Redesigning a minibinder against an HI0074 family protein

The target was the nucleotidyltransferase substrate binding protein, HI0074 family, from Selenomonas ruminantium.

Target sequence: MLMTILQIAMKYADYHRALERLQSALYKDPDVDGIYIDASMHRFELSFYLAWNLMKVVLEYEGIEVDSPRSSICEAGKQGMIADTKMWFEMQKKRNLSSHTYNQASALDVYQLIREKYAPLLLALDKEVQRRLEVDQSN

Starting binder sequence: DDSRRRSRRILRRLFFFIFDLSEAVTDGVLSVAEARREASRVLDRLEREATEGGDPELEPALEQARQYFDNFLDDYEFERRFD

Predicted complex (target, then binder):
Amino acid sequence: MLMTILQIAMKYADYHRALERLQSALYKDPDVDGIYIDASMHRFELSFYLAWNLMKVVLEYEGIEVDSPRSSICEAGKQGMIADTKMWFEMQKKRNLSSHTYNQASALDVYQLIREKYAPLLLALDKEVQRRLEVDQSN
Amino acid sequence: DDSRRRSRRILRRLFFFIFDLSEAVTDGVLSVAEARREASRVLDRLEREATEGGDPELEPALEQARQYFDNFLDDYEFERRFD
Repeated sequence: MLMTILQIAMKYADYHRALERLQSALYKDPDVDGIYIDASMHRFELSFYLAWNLMKVVLEYEGIEVDSPRSSICEAGKQGMIADTKMWFEMQKKRNLSSHTYNQASALDVYQLIREKYAPLLLALDKEVQRRLEVDQSN
Repeated sequence: DDSRRRSRRILRRLFFFIFDLSEAVTDGVLSVAEARREASRVLDRLEREATEGGDPELEPALEQARQYFDNFLDDYEFERRFD
């Protein structure tokens, strides 16, 4: 039990830092330099990877084993850790596409989806895990 | 009792140290070398306190935290070389 809460804290610290870097890139002006679009795409990929691994360690603390992004998202939704599991599955799909090929117009579309739809979901997970860690530490 | 209270205090210190060290490195307050020394100093102190309290359950937690900080700092230093 003590070992598992520290594992959550460590994964959360990595996730929180990755999310801060993503948000930093998302709030730059994309019209000035395409490099922030590229940075946002790569940071999104990392943030999504860390998100489902964070879900995994929180679920394991609750006695639930998961082995994949899909199972992690599904169980996290059942446990109230996240909302809108359909949007999370859409995010998974877009993350896979962004890692291989895209043209400039497609990259801008994905960038806007990340900024407007996906980043709020990633932030909501960050806040919910933070809340759970704070409750555990107040005991 | 006193053993459980000591273990909770050690874990609370470790919990907050995870975030404080990460922030200090990423904000540039500490260099990687300084952060390694600070992590070793804090973990060595907590390990002595755990041994003094007779809490063998804490030894794996402290070793896992040590491995975490080493990996974090190695990754951070490596990223800066390629960014």

All structures and effects described here were computed rather than measured, and real binding may differ.

The first design made the binder mutations F19L+Y76V. F19, in helix 1, rested on target Y12 and A13, while Y76, in helix 3, had no lasting contact. The pair was predicted to improve binding and became the baseline. L19 lay against target A9 and Y12, V76 reached target R17, and binder F15, F16 and I18 gained contacts. The smaller side chains may have let both helices settle against the target.

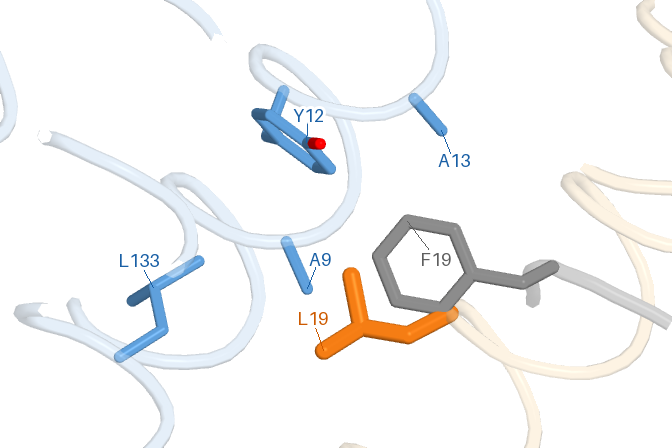
F19L beside target A9, Y12, A13 and L133, with the old side chain gray, the new one orange and target residues blue. In every panel, a dashed line is a polar contact in that particular model; some don't hold up in repeat predictions, and the text doesn't count them.

F15W+E79Y changed a phenylalanine nestled among target I5, A9, L133 and Q137, and a helix 3 glutamate that formed salt bridges with target R17 and R21. Predicted affinity was far lower, and the design was dropped. The binder could not be placed reliably. Tryptophan may have been too large for the site, and tyrosine could not replace the charge pairing.

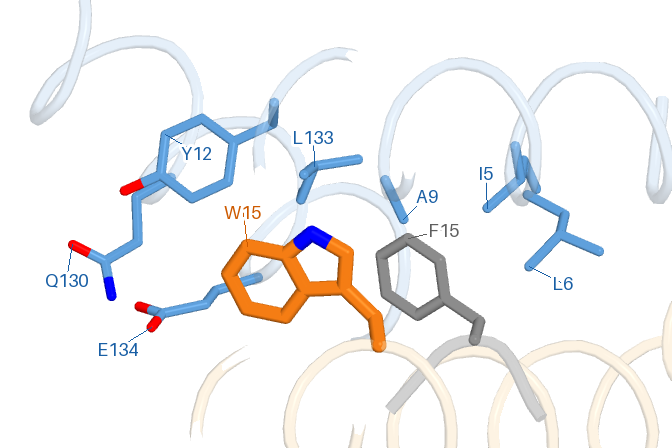
F15W with target I5, L6, A9, Y12, Q130, L133 and E134.

In D27E+A61M+F72I, binder D27 lay near the like-charged target E20, A61 grazed target M3 and L6, and F72 leaned on target R17. The combination was predicted to be very harmful and was set aside. No dependable complex emerged. Glutamate kept the unfavorable charge and methionine added bulk where there may have been little room, but their effects could not be separated.

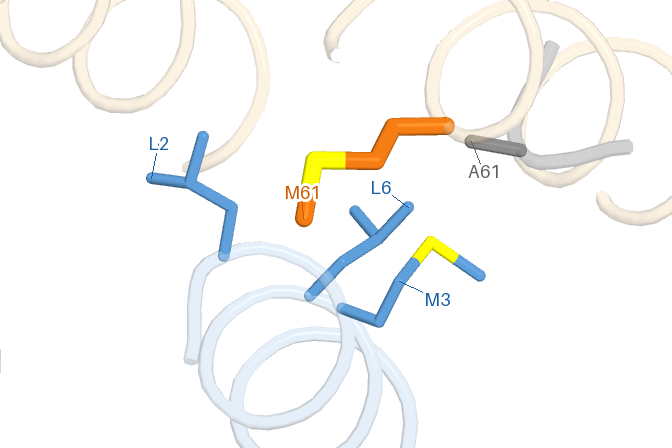
A61M with target L2, M3 and L6.

R8A+F78I replaced residues in helices 1 and 3 that had no persistent contact with the target. It was predicted to strengthen binding and became the baseline. Neither new residue engaged the target, although binder F72 gained target A13 and binder L19 left target Y12. The contacts did not explain the gain; alanine's preference for helices may have contributed.

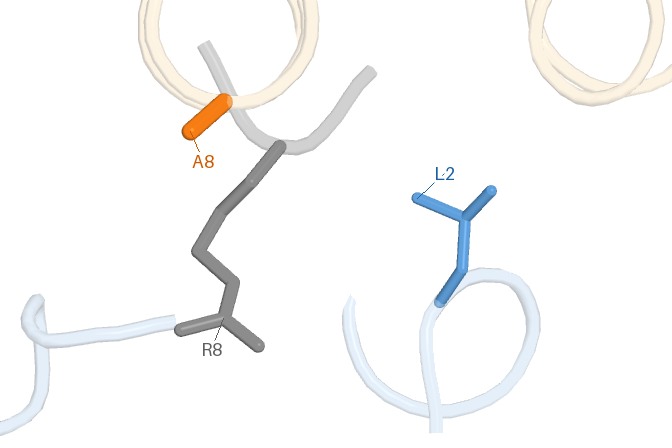
R8A near target L2.

The next design was L11K+L19A+D83S. Binder L11 touched target L2, L19 touched target A9 and L133, and the terminal D83 paired with target R21. Predicted affinity fell sharply, so the baseline stood. The binding position became uncertain, plausibly because the design put a charge against a nonpolar surface, shortened a hydrophobic contact residue and removed a salt bridge all at once.

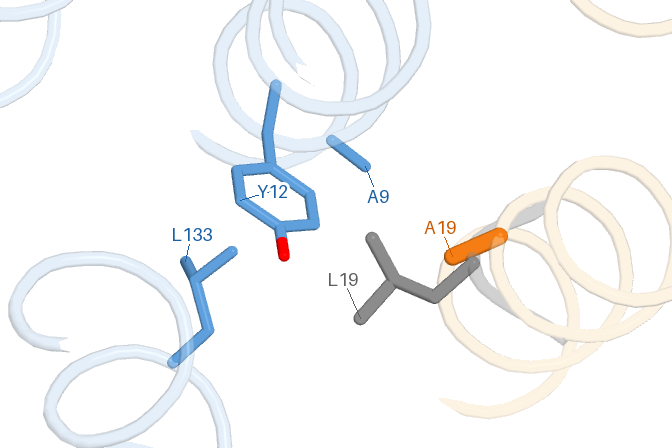
L19A laid onto the earlier design's pose, with target A9, Y12 and L133.

R12V+S40A altered an arginine that only brushed target Q137 and a helix 2 serine with no regular contact. This was predicted to impair binding severely and was discarded. Neither new side chain held on to the target. Binder L19 regained target Y12, while binder F72 lost target A13 and binder D83 lost its salt bridge to target R21. These modest changes did not readily account for so large an effect.

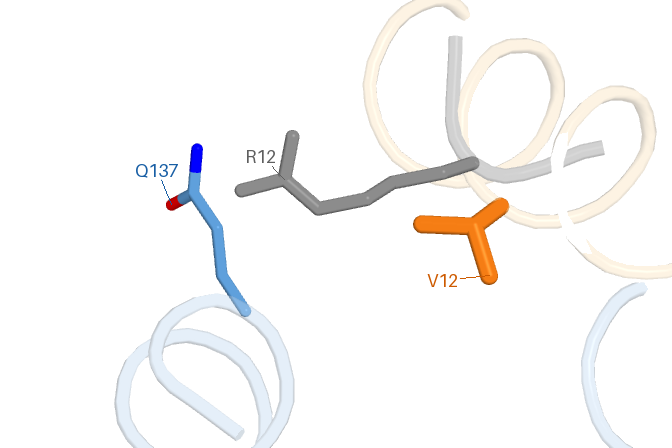
R12V near target Q137.

L19F+D75Y+E79P restored phenylalanine where leucine met target A9 and L133. It also replaced binder D75, paired with target R17, and E79, paired with target R17 and R21. The mutations were predicted to be very harmful and were not kept. There was no trustworthy placement. Since the starting binder had accommodated F19, the likelier causes were the lost acidic partners for the arginines and the proline, which tends to disrupt helices.

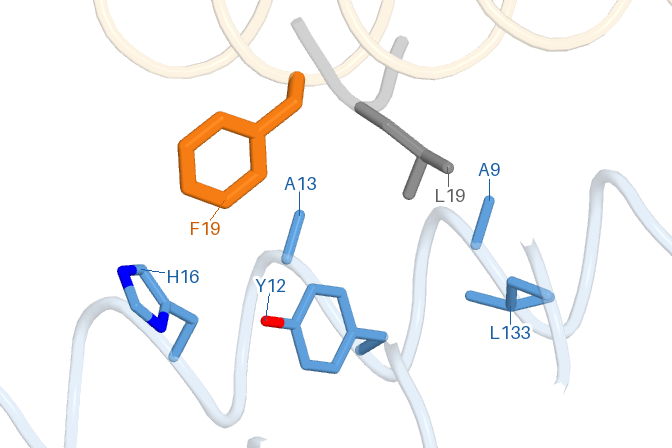
L19F with target A9, Y12, A13, H16 and L133.

In R13Q+T26D, binder R13 had no stable contact, whereas T26 sat against target H16, R17 and E20. Predicted affinity was much lower, and the baseline was retained. The model found no convincing arrangement. Aspartate lacks threonine's methyl group and may have fitted this spot poorly, especially near the negative target E20, though R13Q could also have contributed.

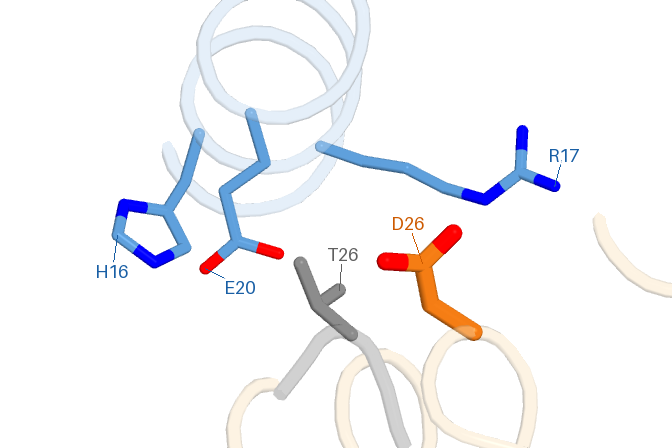
T26D with target H16, R17 and E20.

F15W+A65R revisited the phenylalanine among target I5, A9, L133 and Q137, along with a helix 3 alanine that lightly touched target M10. It was predicted to weaken binding greatly and was dropped. Again the complex was ill defined. A second such result with tryptophan suggested limited space at position 15, although a long, charged arginine beside target M10 was also suspect.

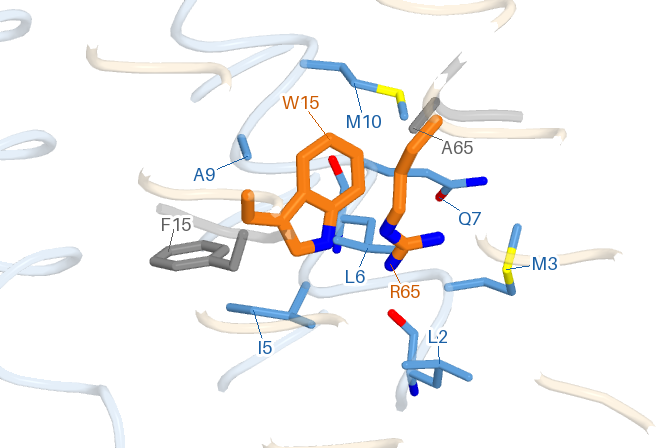
F15W+A65R laid onto the earlier design's pose, with target L2, M3, I5, L6, Q7, A9 and M10.

R12V+E23R+E59L changed binder R12 and E23, which skimmed target Q137 and Q130 respectively, and E59, which had no steady partner. The combination was predicted to be helpful and became the baseline. R23 formed hydrogen bonds to target Y12 and Q130 and lay against target H16, while V12 and L59 added little direct contact. Binder D27 also gained a hydrogen bond to target H16, and binder A61 met target M3. Arginine's reach and hydrogen bond donors offered the most visible explanation. R12V, part of an earlier large loss, was evidently tolerable in this company.

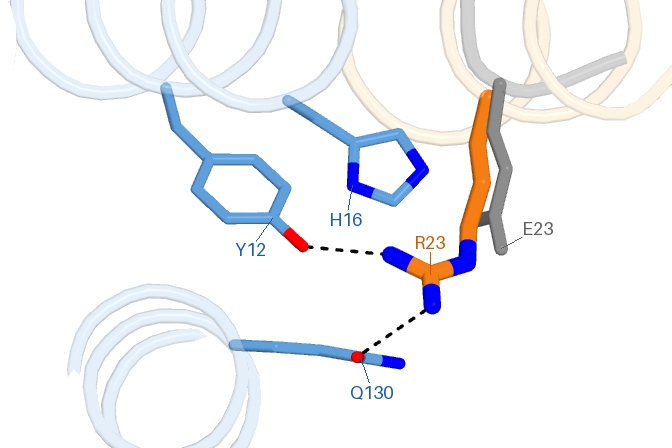
E23R with target Y12, H16 and Q130.

L11F+F16M changed the helix 1 residues touching target L2 and Q137, respectively. Predicted affinity was lower, and the pair was not adopted. F11 spread across target L2, M3 and L6, M16 kept target Q137, and binder D83 lost a salt bridge with target R43. Broader contact thus did not ensure a better design; the ring may have fitted awkwardly, or methionine may have been a poorer substitute than it appeared.

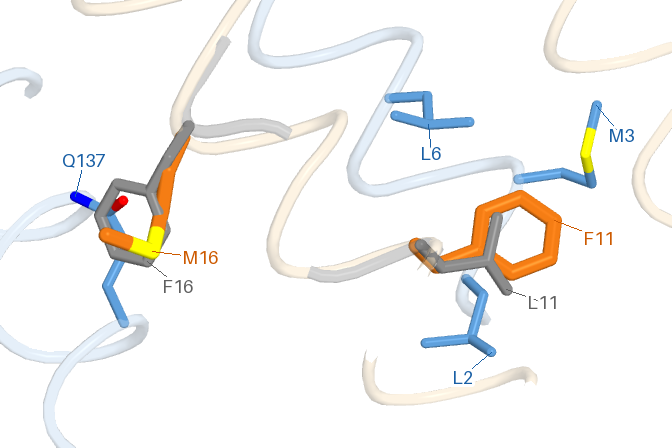
L11F+F16M with target L2, M3, L6 and Q137.

In F15L+D75E, binder F15 bridged target I5, A9, L133 and Q137, and D75 paired with target R17. The design was predicted to impair binding greatly and was rejected. The binder shifted, L15 kept only target A9, and E75 made no lasting contact despite its unchanged charge. Binder L14 and I18 also lost hydrophobic contacts, though others formed elsewhere. Leucine probably could not fill the space that the ring had occupied.

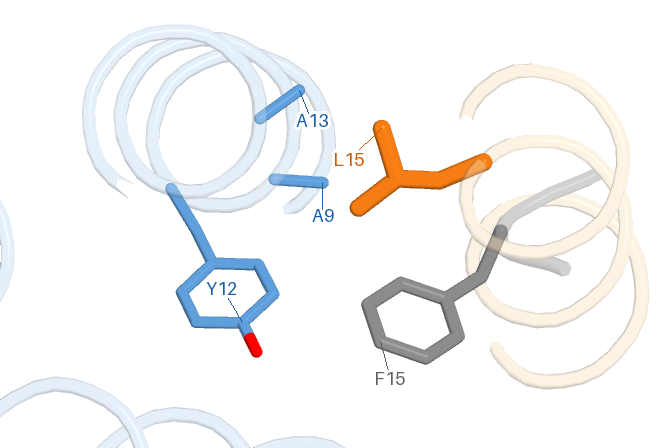
F15L with target A9, Y12 and A13, the old binder laid onto the new pose.

L14E+F72R put charges in place of a leucine against target L6 and a phenylalanine against target A13 and R17. It was predicted to be harmful, leaving the baseline unchanged. E14 lost touch with the target, and R72 lay beside the like-charged target R17. The binder moved, taking its F15 from target I5, L133 and Q137 to L6 and M10. Lost hydrophobic contact and charge repulsion were both plausible causes.

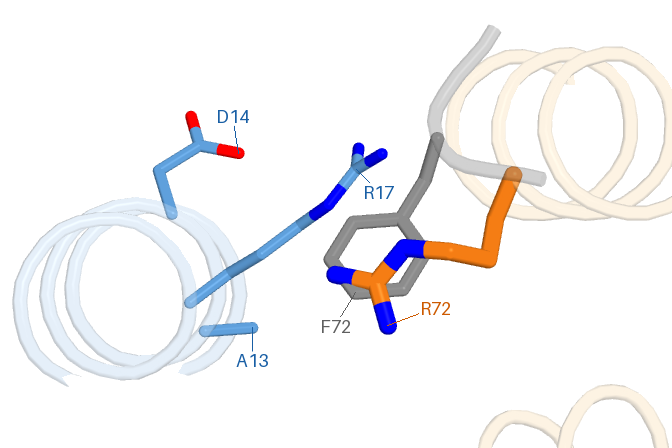
F72R with target A13, D14 and R17.

T26N+A61V altered the threonine against target H16, R17 and E20 and the alanine against target M3. It was predicted to weaken binding drastically and was abandoned. No reliable binding position remained. Asparagine is neutral, so repulsion could not explain every loss involving position 26. Threonine's shape may have mattered, or valine, like methionine before it, may have crowded position 61.

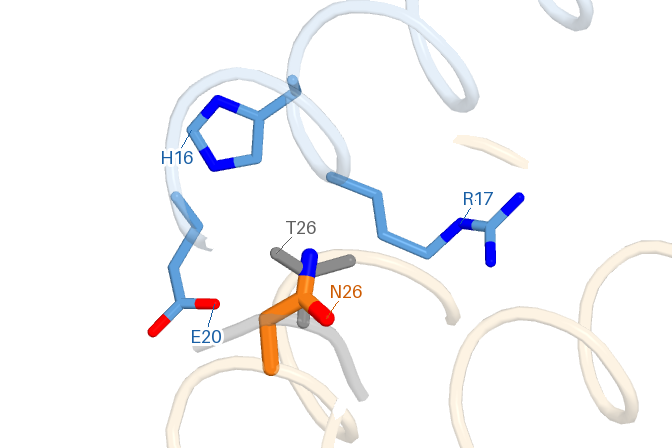
T26N laid onto the earlier design's pose, with target H16, R17 and E20.

L11I+P60E changed the leucine on target L2 and a helix 3 proline that had no consistent contact. Predicted affinity was higher, and this became the baseline. The binder adopted a shifted position, with I11 on target L6 and E60 on target M3. Binder S7, A8 and R9 gained target L2, I5 and Q137, respectively, while binder L14 left target L6 and binder F15 left target I5 and L133. Isoleucine's branching or the removal of proline may have permitted a closer fit around the start of the target's first helix.

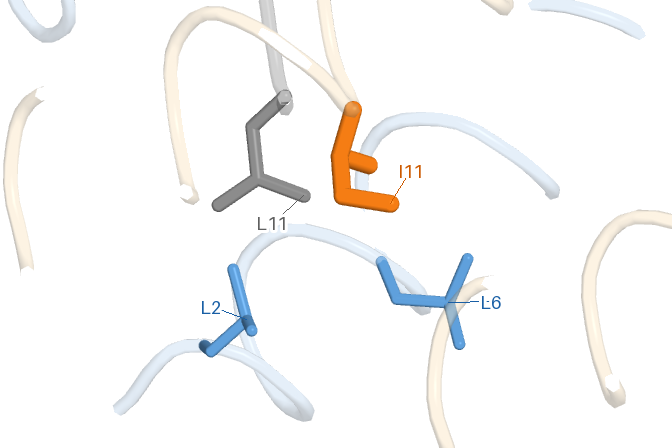
L11I with target L2 and L6, the old binder laid onto the new pose.

R13Q+A33P involved residues in helices 1 and 2, neither in regular contact with the target. The pair was predicted to be harmful and was not kept. The new residues also stayed clear, yet the binder shifted, losing the recent contacts of its S7, A8 and R9 and regaining older ones through I11, L14 and F15. The effect was presumably indirect, perhaps through proline altering the binder's fold.

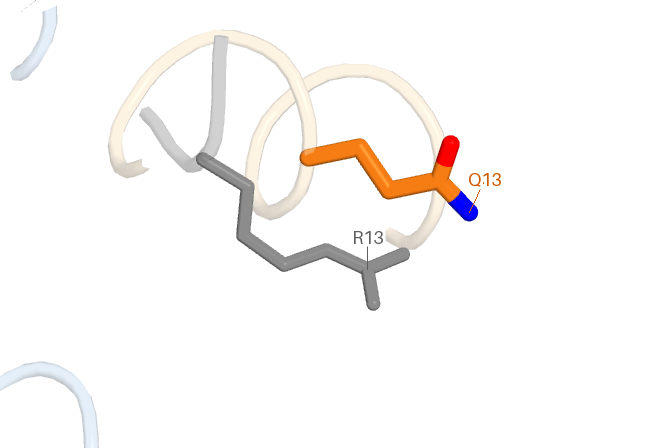
R13Q, with the old binder laid onto the new pose and no target residue near enough to draw.

In L19A+Q64N, binder L19 rested on target Y12, A13 and H16, and Q64 reached from helix 3 to target L6. Predicted affinity was far lower, so the baseline stayed. The model could not settle on a complex. Both mutations shortened contacting side chains, and this second large loss with L19A suggested that alanine left a gap at position 19.

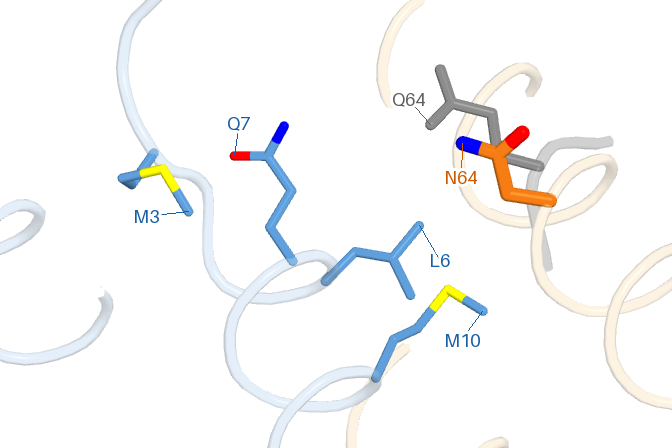
Q64N with target M3, L6, Q7 and M10.

E57R+F72I replaced the helix 3 residues lying against target L2 and R17, respectively. It was predicted to be harmless but offered no clear gain, and the baseline was kept. R57 only grazed target L2, while I72 maintained contact with target R17. That arginine gained binder L19 but lost its hydrogen bond to binder T26 and its salt bridge to binder E79. Position 72 apparently did not need an aromatic ring here.

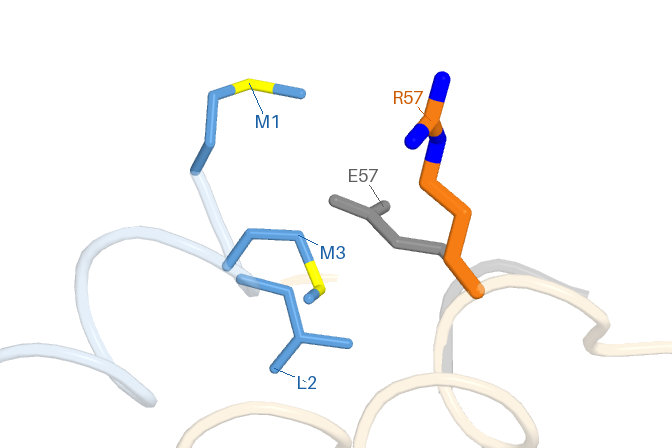
E57R with target M1, L2 and M3.

F15I+Y68H changed two aromatic residues. Binder F15 covered target L6, A9, M10 and A13, while Y68 lay on target M10, A13 and D14 and formed a hydrogen bond to that aspartate. The pair was predicted to impair binding and was dropped. I15 retained only target A9 and M10, and H68 kept the hydrogen bond but lost target A13. The smaller side chains probably covered the target helix less completely.

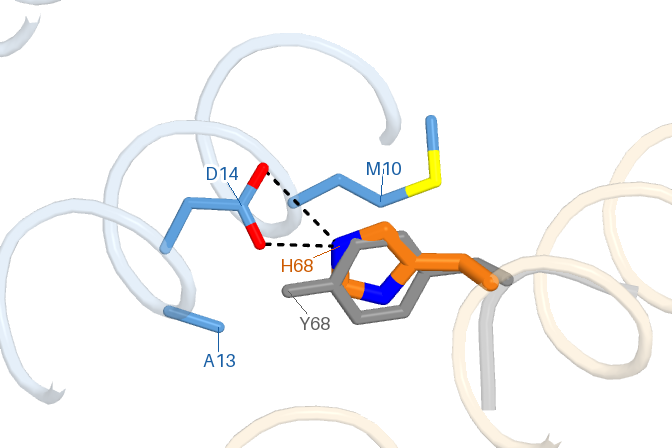
Y68H with target M10, A13 and D14.

The best design overall was the baseline established by L11I+P60E. It carried R8A+L11I+R12V+F19L+E23R+E59L+P60E+Y76V+F78I, had a confidently modelled interface, and was predicted to bind far better than the starting binder.

Final binder sequence: DDSRRRSARIIVRLFFFILDLSRAVTDGVLSVAEARREASRVLDRLEREATEGGDPELLEALEQARQYFDNFLDDVEIERRFD

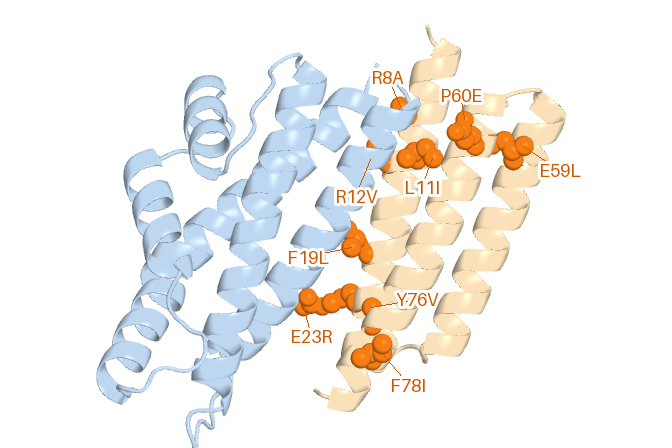
The whole final complex, with the target pale blue, the binder pale orange and side chains that differ from the start as orange spheres.

The predictions favored a binder whose helices 1 and 3 covered the nonpolar stretch of the target from L2 to A13 with closely sized side chains, although paired and triple mutations left individual contributions uncertain. At the center, they favored phenylalanine at binder position 15, leucine at 19, isoleucine at 11 and tyrosine at 68, the last also bonding to target D14. Binder V12 and F16 covered the region around target L133, a small alanine suited position 61, glutamine at 64 reached target L6, and position 72 accepted phenylalanine or isoleucine against target R17.

At the polar end, the predictions favored threonine at binder position 26, acidic residues such as E79 facing target R17 and R21, and arginine at 23, which ultimately paired with target E20. They disfavored designs that made position 15 larger or smaller, cut position 19 to alanine, enlarged position 61, replaced T26, added charge at 11, 14, 65 or 72, or introduced proline into a helix.